The binder covered a patch of the archaeal protein ArsC made of several loops and parts of the helices beside them. Much of this surface was nonpolar, with charged and polar side chains around it. Every structure and outcome described here was computed rather than measured in an assay.

Target sequence: MEKFSILFACIGNSCRSQMAEGIAKHLSKGKASIQSAGTKPEEKVTPFAVQVMKELGIDISHQKPKLITVDMLRVSTHFISMGRGVQESCPVPIGVPNVEDWDLEDPWGKDIQFFRKTRDNIKEKVEHLLKKLLD

Starting binder sequence: QQEEEEEELSEEEYERLEEEAMEFLEFFIEQGVISEKQAKGTLEWMKRQAKEKNAKAFKEFFDNLREQHKEVMEKVRRRRRKQQ

Predicted structure:
Amino acid sequence: MEKFSILFACIGNSCRSQMAEGIAKHLSKGKASIQSAGTKPEEKVTPFAVQVMKELGIDISHQKPKLITVDMLRVSTHFISMGRGVQESCPVPIGVPNVEDWDLEDPWGKDIQFFRKTRDNIKEKVEHLLKKLLD
Amino acid sequence: QQEEEEEELSEEEYERLEEEAMEFLEFFIEQGVISEKQAKGTLEWMKRQAKEKNAKAFKEFFDNLREQHKEVMEKVRRRRRKQQ
């Protein structure tokens, strides 16, 4: 039974939060429960996100955008929003002990180099988070 | 004619529940549980679920607000008893 349950959220759940889920699942090696969700989910993970994650050897092609639920919030020890705009369209995470915002720029519509920069920024933040929780 | 339980909410039912949700959120602001910005975001999100006819998500979050309202009310009552 995992001591930590992390929910990554953005609006579309197609770029940032999906990459964060993939990286966190890979690095936590089953020692934390990892989910992602959107407040207004898109239909699929963006192709650029799948591509840049594959460059790290992480396959997120089967992950799917999904709407945030009360059950996700109830089981979460950490709620991490990818950017500040989430607060304006997000149900408040009442009862979640740790709430953070990573203030990441939305990569939607940008080129693949921007996606690589976003991915790397997320990787650093996930590494820091997991070191703090699992060490 | 047989009566059947409907799963969908009418526009009028959505509006009524949105008004109740707003009252819960206003109470949470007054008690310092959430900020005004958080309350506005929650209400706008629920309004979008109503517009998109996502009754399941709407009802789940409404019921959660109602449950949280009961919990906050009980905390307030306990504090007043201790201050006697």
């Amino acid at each position: 039974m995992e001591k930590f349950s992390i929910l990554f959220a953005c609006i579309g759940n197609s770029c940032r939060s999906q990459m964060a889920e993939g990286i966190a699942k890979h690095l936590s090696k089953g020692k934390a429960s990892i989910q992602s969700a959107g407040t207004k989910p898109e239909e699929k993970v963006t192709p650029f996100a799948v591509q840049v994650m594959k460059e790290l050897g992480i396959d997120i092609s089967h992950q799917k955008p999904k709407l945030i639920t009360v059950d996700m919030l109830r089981v979460s020890t950490h709620f991490i929003s990818m950017g500040r705009g989430v607060q304006e369209s997000c149900p408040v995470p009442i009862g979640v002990p740790n709430v953070e915002d990573w203030d990441l720029e939305d990569p939607w519509g940008k080129d693949i180099q921007f996606f690589r920069k976003t991915r790397d920024n997320i990787k650093e933040k996930v590494e820091h988070l997991l070191k703090k929780l699992l060490d | 004619q047989q009566e059947e339980e409907e799963e969908e909410l009418s526009e009028e039912e959505y509006e009524r529940l949105e008004e109740e949700a707003m009252e819960f959120l206003e109470f949470f602001i007054e008690q310092g549980v959430i900020s005004e910005k958080q309350a506005k975001g929650t209400l706008e999100w629920m309004k979008r679920q109503a517009k998109e006819k996502n009754a399941k998500a709407f009802k789940e979050f409404f019921d959660n607000l109602r449950e949280q309202h009961k919990e906050v009310m009980e905390k307030v009552r306990r504090r007043r008893r201790k201050q006697q």

On the target, loops supplied T39, K40, L67 to T69, C90 to V92 and I94, while helices supplied V70, L73, R74 and Q87 to S89. The binder met them mainly with its second and third helices. Substitutions always refer to the binder, and each design was built on and compared with the current lead, at first the starting sequence.

Taken on its own, F61T appeared to disfavor binding in the prediction. F61, on the binder's third helix, had rested against the target's I68, T69, V70, L73 and P91, whereas threonine only grazed V70 and P91. Elsewhere, the binder's Q38 left target V92, and its W45 lost a hydrogen bond to the backbone of target T39. A small, polar side chain probably could not cover this broad nonpolar patch.

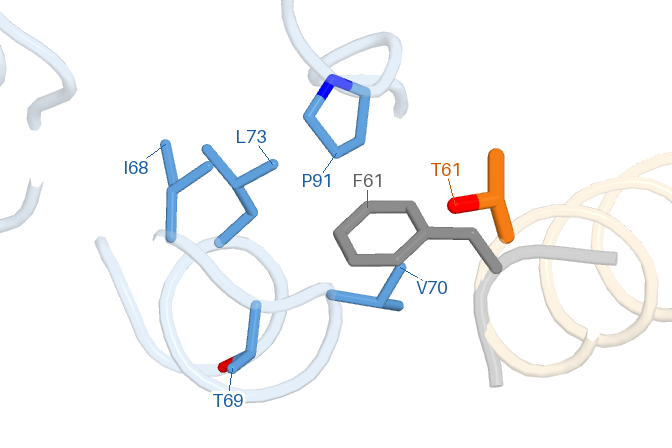
F61T beside target I68, T69, V70, L73 and P91, with the old side chain in gray, the new one in orange and target residues in blue. These views use one predicted model apiece and draw its polar contacts as dashes; the description keeps to bonds found in a majority of the models.

When E60W was introduced, predicted binding weakened sharply. The binder's E60, also on the third helix, had only brushed the target's T69 and V70, yet with tryptophan there the complex could not be modelled with confidence. Such light contacts did not explain so large an effect.

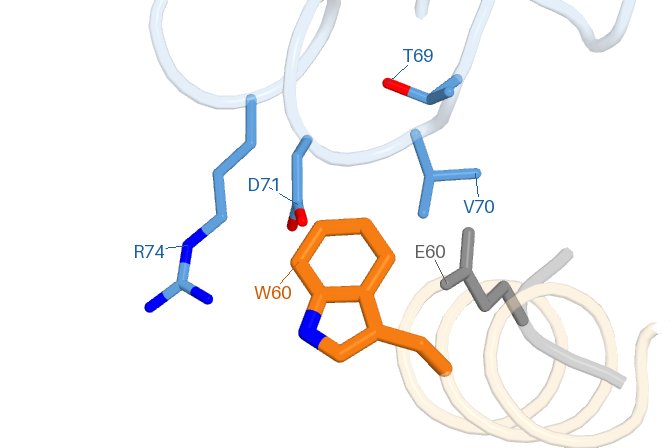
E60W with target T69, V70, D71 and R74.

The G41R+T42V+A57L variant was predicted to bind much worse and had no reliable placement on the target. On the binder's second helix, G41 had lain lightly against target Q87 to C90, while T42 had packed against target P91 and hydrogen bonded to the backbone of V92. A57, on the third helix, had just reached target L67. Valine lacks threonine's hydroxyl, and the other two substitutions added bulk, but none could be singled out as the cause.

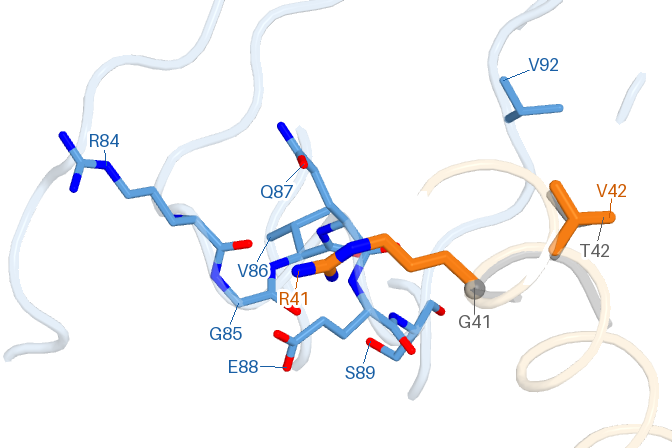
G41R and T42V laid onto the earlier design's pose, near target R84 to S89 and V92.

By itself, E60L appeared to disfavor binding strongly, and the computed complex was again uncertain. Two nonpolar replacements of different size had now fared alike at this position. The glutamate's charge or affinity for water may have mattered at the edge of the interface, although its faint contact with target T69 and V70 offered no direct explanation.

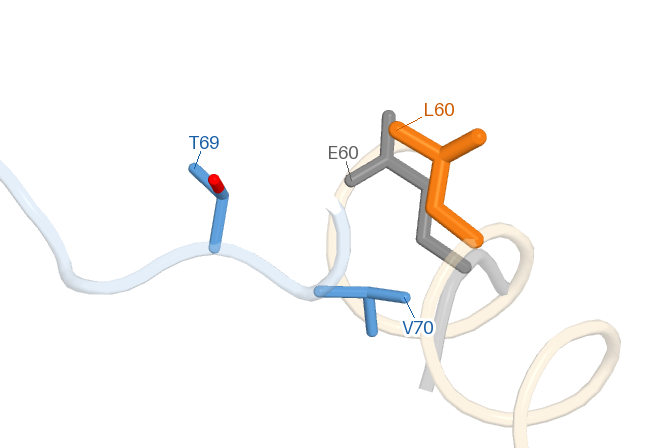
E60L next to target T69 and V70.

With K37R in the binder, predicted binding improved. The lysine, on the second helix, had made only glancing contact with the target's Q87 and E88, while arginine formed a salt bridge with E88. Both residues are positive, but arginine reaches a little farther and its flat guanidinium group pairs well with a carboxylate, which plausibly accounted for the gain. This design became the current lead.

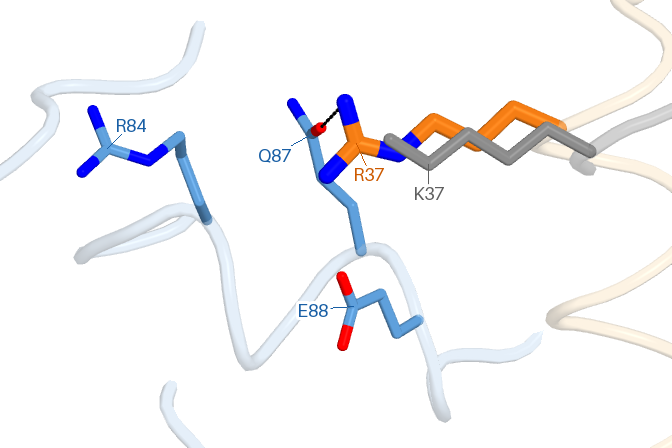
K37R with target R84, Q87 and E88.

The E52M variant bound the target worse in the model. E52, on the binder's second helix, had been at the fringe of the target's K40, and methionine made no lasting contact with the target. Removing a negative charge near that lysine may have cost a weak attraction, though no salt bridge had been seen.

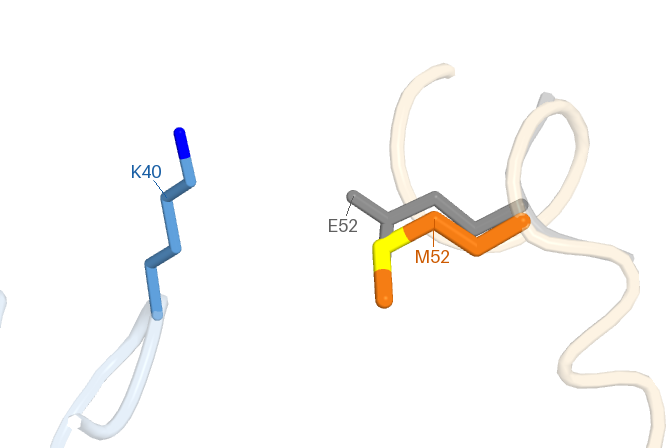
E52M near target K40.

As a single change, W45S appeared to disfavor binding heavily in the prediction, leaving no trustworthy pose. From the binder's second helix, W45 had packed against the target's T39, L67, I68, S89 and P91 and hydrogen bonded to the T39 backbone. Serine is far too small to span those residues, so it probably left a gap in the middle of the interface.

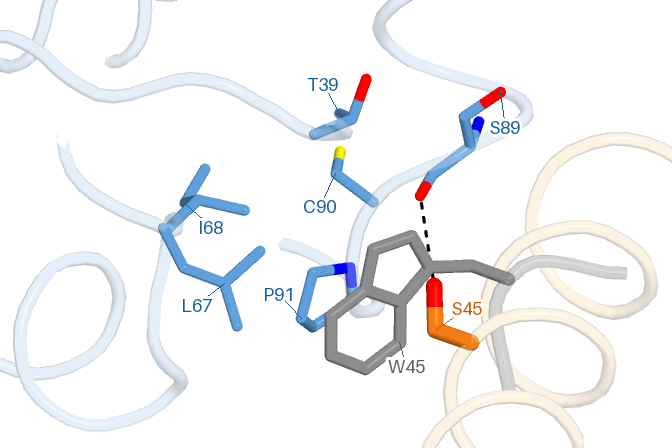
W45S among target T39, L67, I68, S89, C90 and P91.

When G41W was introduced, modelled binding fell steeply and the binder's position became uncertain. Glycine has no side chain, which had let the second helix lie close to the target's Q87 to C90. Its contacts there were slight, but that need not have meant spare room, and the large indole ring probably did not fit.

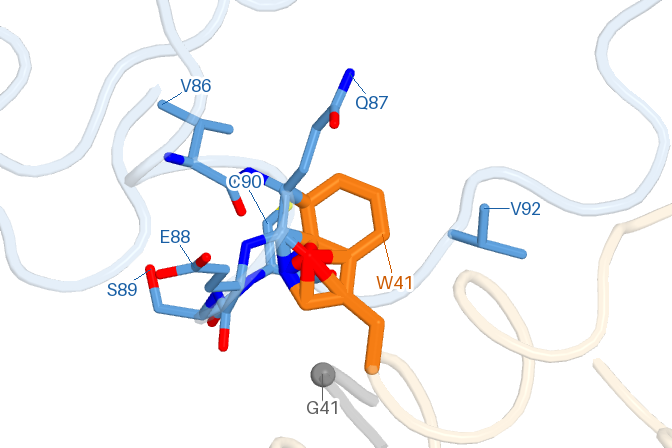
G41W against target V86 to C90 and V92.

The G41E variant was also predicted to bind much worse, with no dependable pose. Glutamate would have brought a negative charge close to the target's E88. Since neutral tryptophan had fared similarly, however, crowding was the simpler explanation for both.

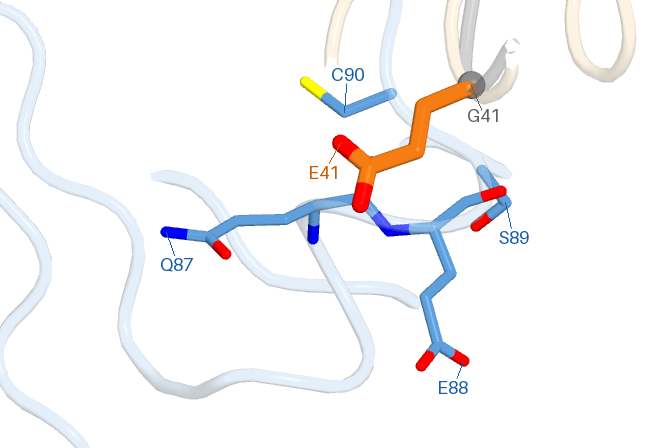
G41E laid onto the earlier design's pose, beside target Q87, E88, S89 and C90.

Taken alone, F28V appeared to disfavor binding strongly, and no convincing complex was predicted. F28 had reached from the binder's first helix to the target's I94. Valine is also nonpolar, but it is shorter and less suited to a helix. It may have fallen short of I94 or loosened the binder's own packing, and the contacts could not distinguish these possibilities.

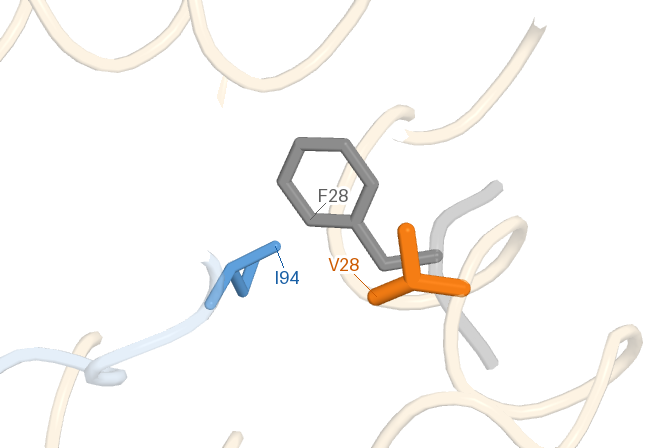
F28V with target I94.

Once W45F was introduced, predicted binding improved. Phenylalanine kept the packing against target T39, L67, I68 and P91, while giving up S89 and the hydrogen bond to the T39 backbone. The binder's R48 also lost its hydrogen bond to that backbone and sat close to the like-charged K40 of the target. These losses did not explain a gain, but considering serine's result, the site seemed to need a sizeable nonpolar group and may have fitted the smaller ring better. The current lead now carried K37R+W45F.

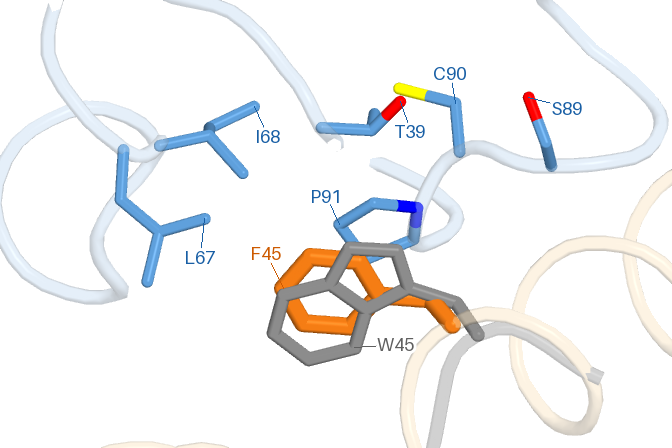
W45F among target T39, L67, I68, S89, C90 and P91.

The Q68D variant was predicted to bind about as well as the current lead. At this position on the binder's third helix, glutamine and aspartate both rested against the target's I94. The new negative charge gained no partner in this design, and the substitution was not kept.

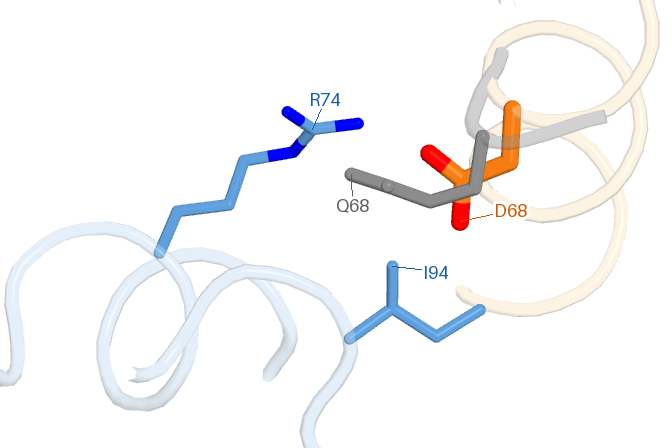
Q68D with target R74 and I94.

Taken together, F45L+N64S+Q68I appeared to disfavor binding greatly, and the model could not place the binder reliably. The binder's F45 had covered target T39, L67, I68 and P91, and its Q68 had met target I94. Its N64, on the third helix, had packed against target V70 and, in the current lead, hydrogen bonded to R74. Shrinking positions 45 and 64 may have removed too much packing, but the effects could not be separated.

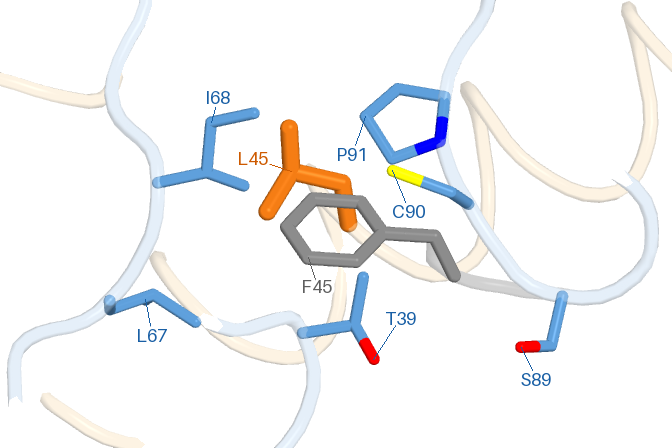
F45L among target T39, L67, I68, S89, C90 and P91.

When K40E+F61L+N64Y was introduced, predicted binding weakened. The binder's own K40, on its second helix, had grazed target E88, and glutamate there made no stable contact. L61 retained target V70 and P91 but let go of I68, T69 and L73. Y64 gave up the hydrogen bond to target R74, yet packed against V70, L73 and R74 and hydrogen bonded to the G95 backbone. The binder's E67 also gained a salt bridge with target R74, and its R48 no longer had a like-charge contact with target K40. The thinner packing at position 61 echoed F61T and may have outweighed these gains, though it was not tested alone.

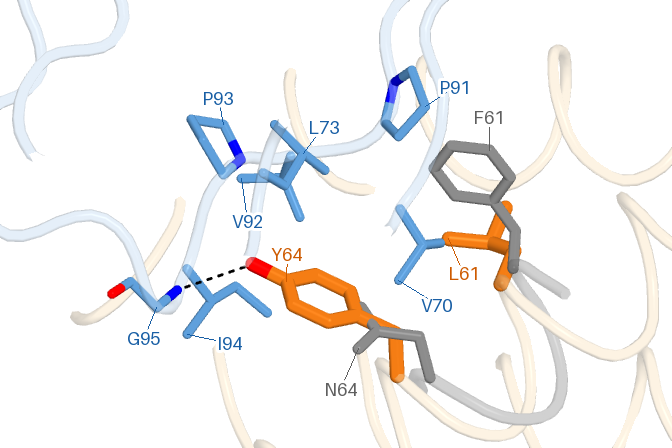
N64Y and F61L with target V70, L73 and P91 to G95.

The I34K variant bound worse in the prediction. I34, in a binder loop, had packed against the target's V92 and I94. Lysine kept I94 but exchanged the V92 packing for a backbone hydrogen bond, while the binder's T42 lost its own bond to that backbone. A salt bridge between binder E67 and target R74 appeared, again without a net benefit. A branched nonpolar side chain seemed the better match for these two aliphatic residues.

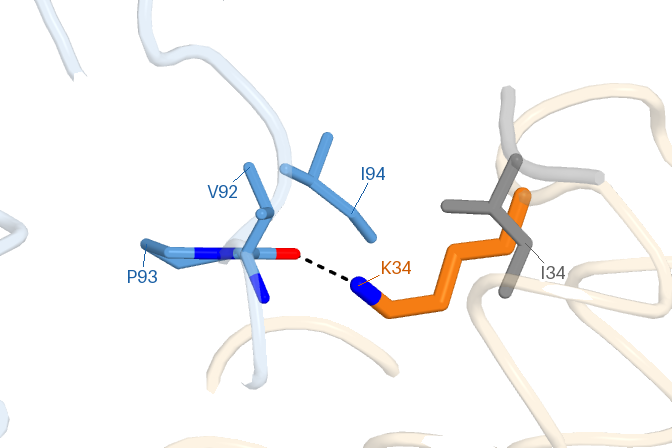
I34K beside target V92, P93 and I94.

As a group, Q38I+G41H+R48Q, all on the second helix, appeared to disfavor modelled binding strongly. I38 barely reached target V92, against which glutamine had packed. H41 skimmed target Q87 to S89 but lost glycine's light contact with C90 and P91. Q48 removed the like-charge pairing with target K40 along with most of the packing there, and the salt bridge from binder R37 to target E88 disappeared. Histidine may have pushed the helix away, consistent with the earlier results at position 41, but the other substitutions could have contributed.

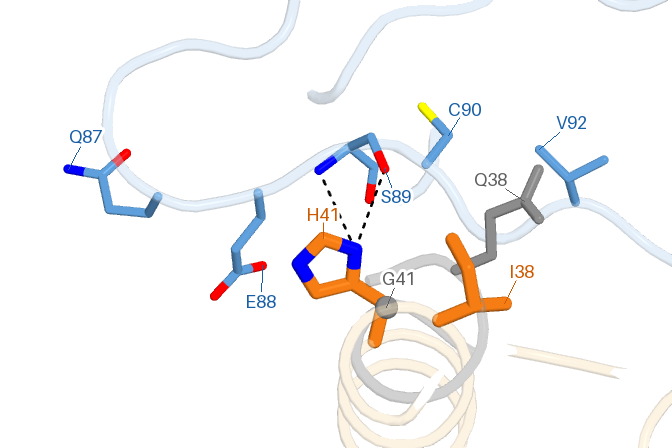
G41H and Q38I with target Q87 to C90 and V92.

With E5R+N64M+Q68D introduced, predicted binding improved. Position 5, in a binder loop, had no persistent target contact before or after. M64 gave up asparagine's hydrogen bond to target R74 and extended the packing from V70 to L73, as suits a flexible nonpolar side chain. D68 stayed against target I94 and now formed a salt bridge with R74. Because Q68D alone had been neutral, replacing N64 may have freed R74 to pair with the aspartate, although a contribution from E5R could not be excluded. All three were kept.

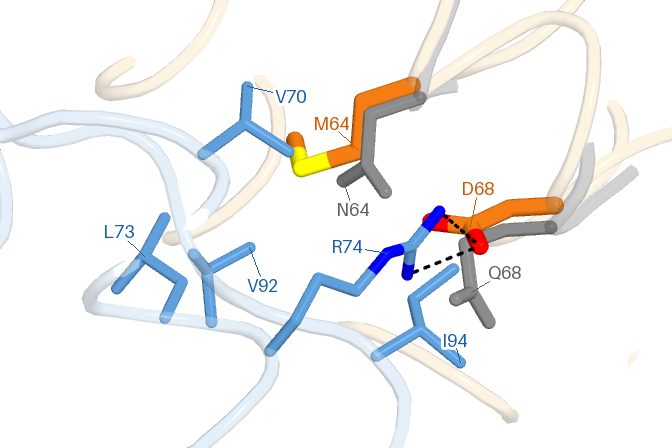
N64M and Q68D with target V70, L73, R74, V92 and I94.

That design was the best overall. It carried E5R+K37R+W45F+N64M+Q68D, had a confidently modelled interface and was predicted to bind far better than the starting binder.

Final binder sequence: QQEEREEELSEEEYERLEEEAMEFLEFFIEQGVISERQAKGTLEFMKRQAKEKNAKAFKEFFDMLREDHKEVMEKVRRRRRKQQ

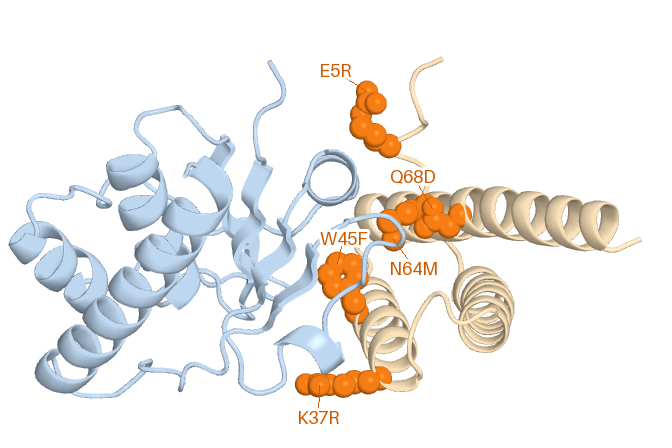
The whole final complex, with the target in pale blue, the binder in pale orange and side chains that differ from the start as orange spheres.

The predictions favored a binder that covered this target's nonpolar surface with well-fitted side chains. Phenylalanine suited binder position 45, against target T39, L67, I68 and P91, and position 61, against target I68 to V70, L73 and P91. The binder's F28 and I34 covered target I94, with I34 and Q38 meeting V92. Binder T42 packed against P91 and bonded to the V92 backbone, and binder R48 rested on target K40.

Around that core, the predictions favored methionine at 64 and aspartate at 68 as part of one combination, facing target V70, L73 and R74. They also favored arginine at 37, although its salt bridge with target E88 was not among the final model's main contacts. They disfavored small side chains at binder positions 28, 45 and 61, lysine at 34, every replacement tried for glycine 41, and nonpolar residues in place of E52 or E60, even though those last three positions had made only slight contact with the target.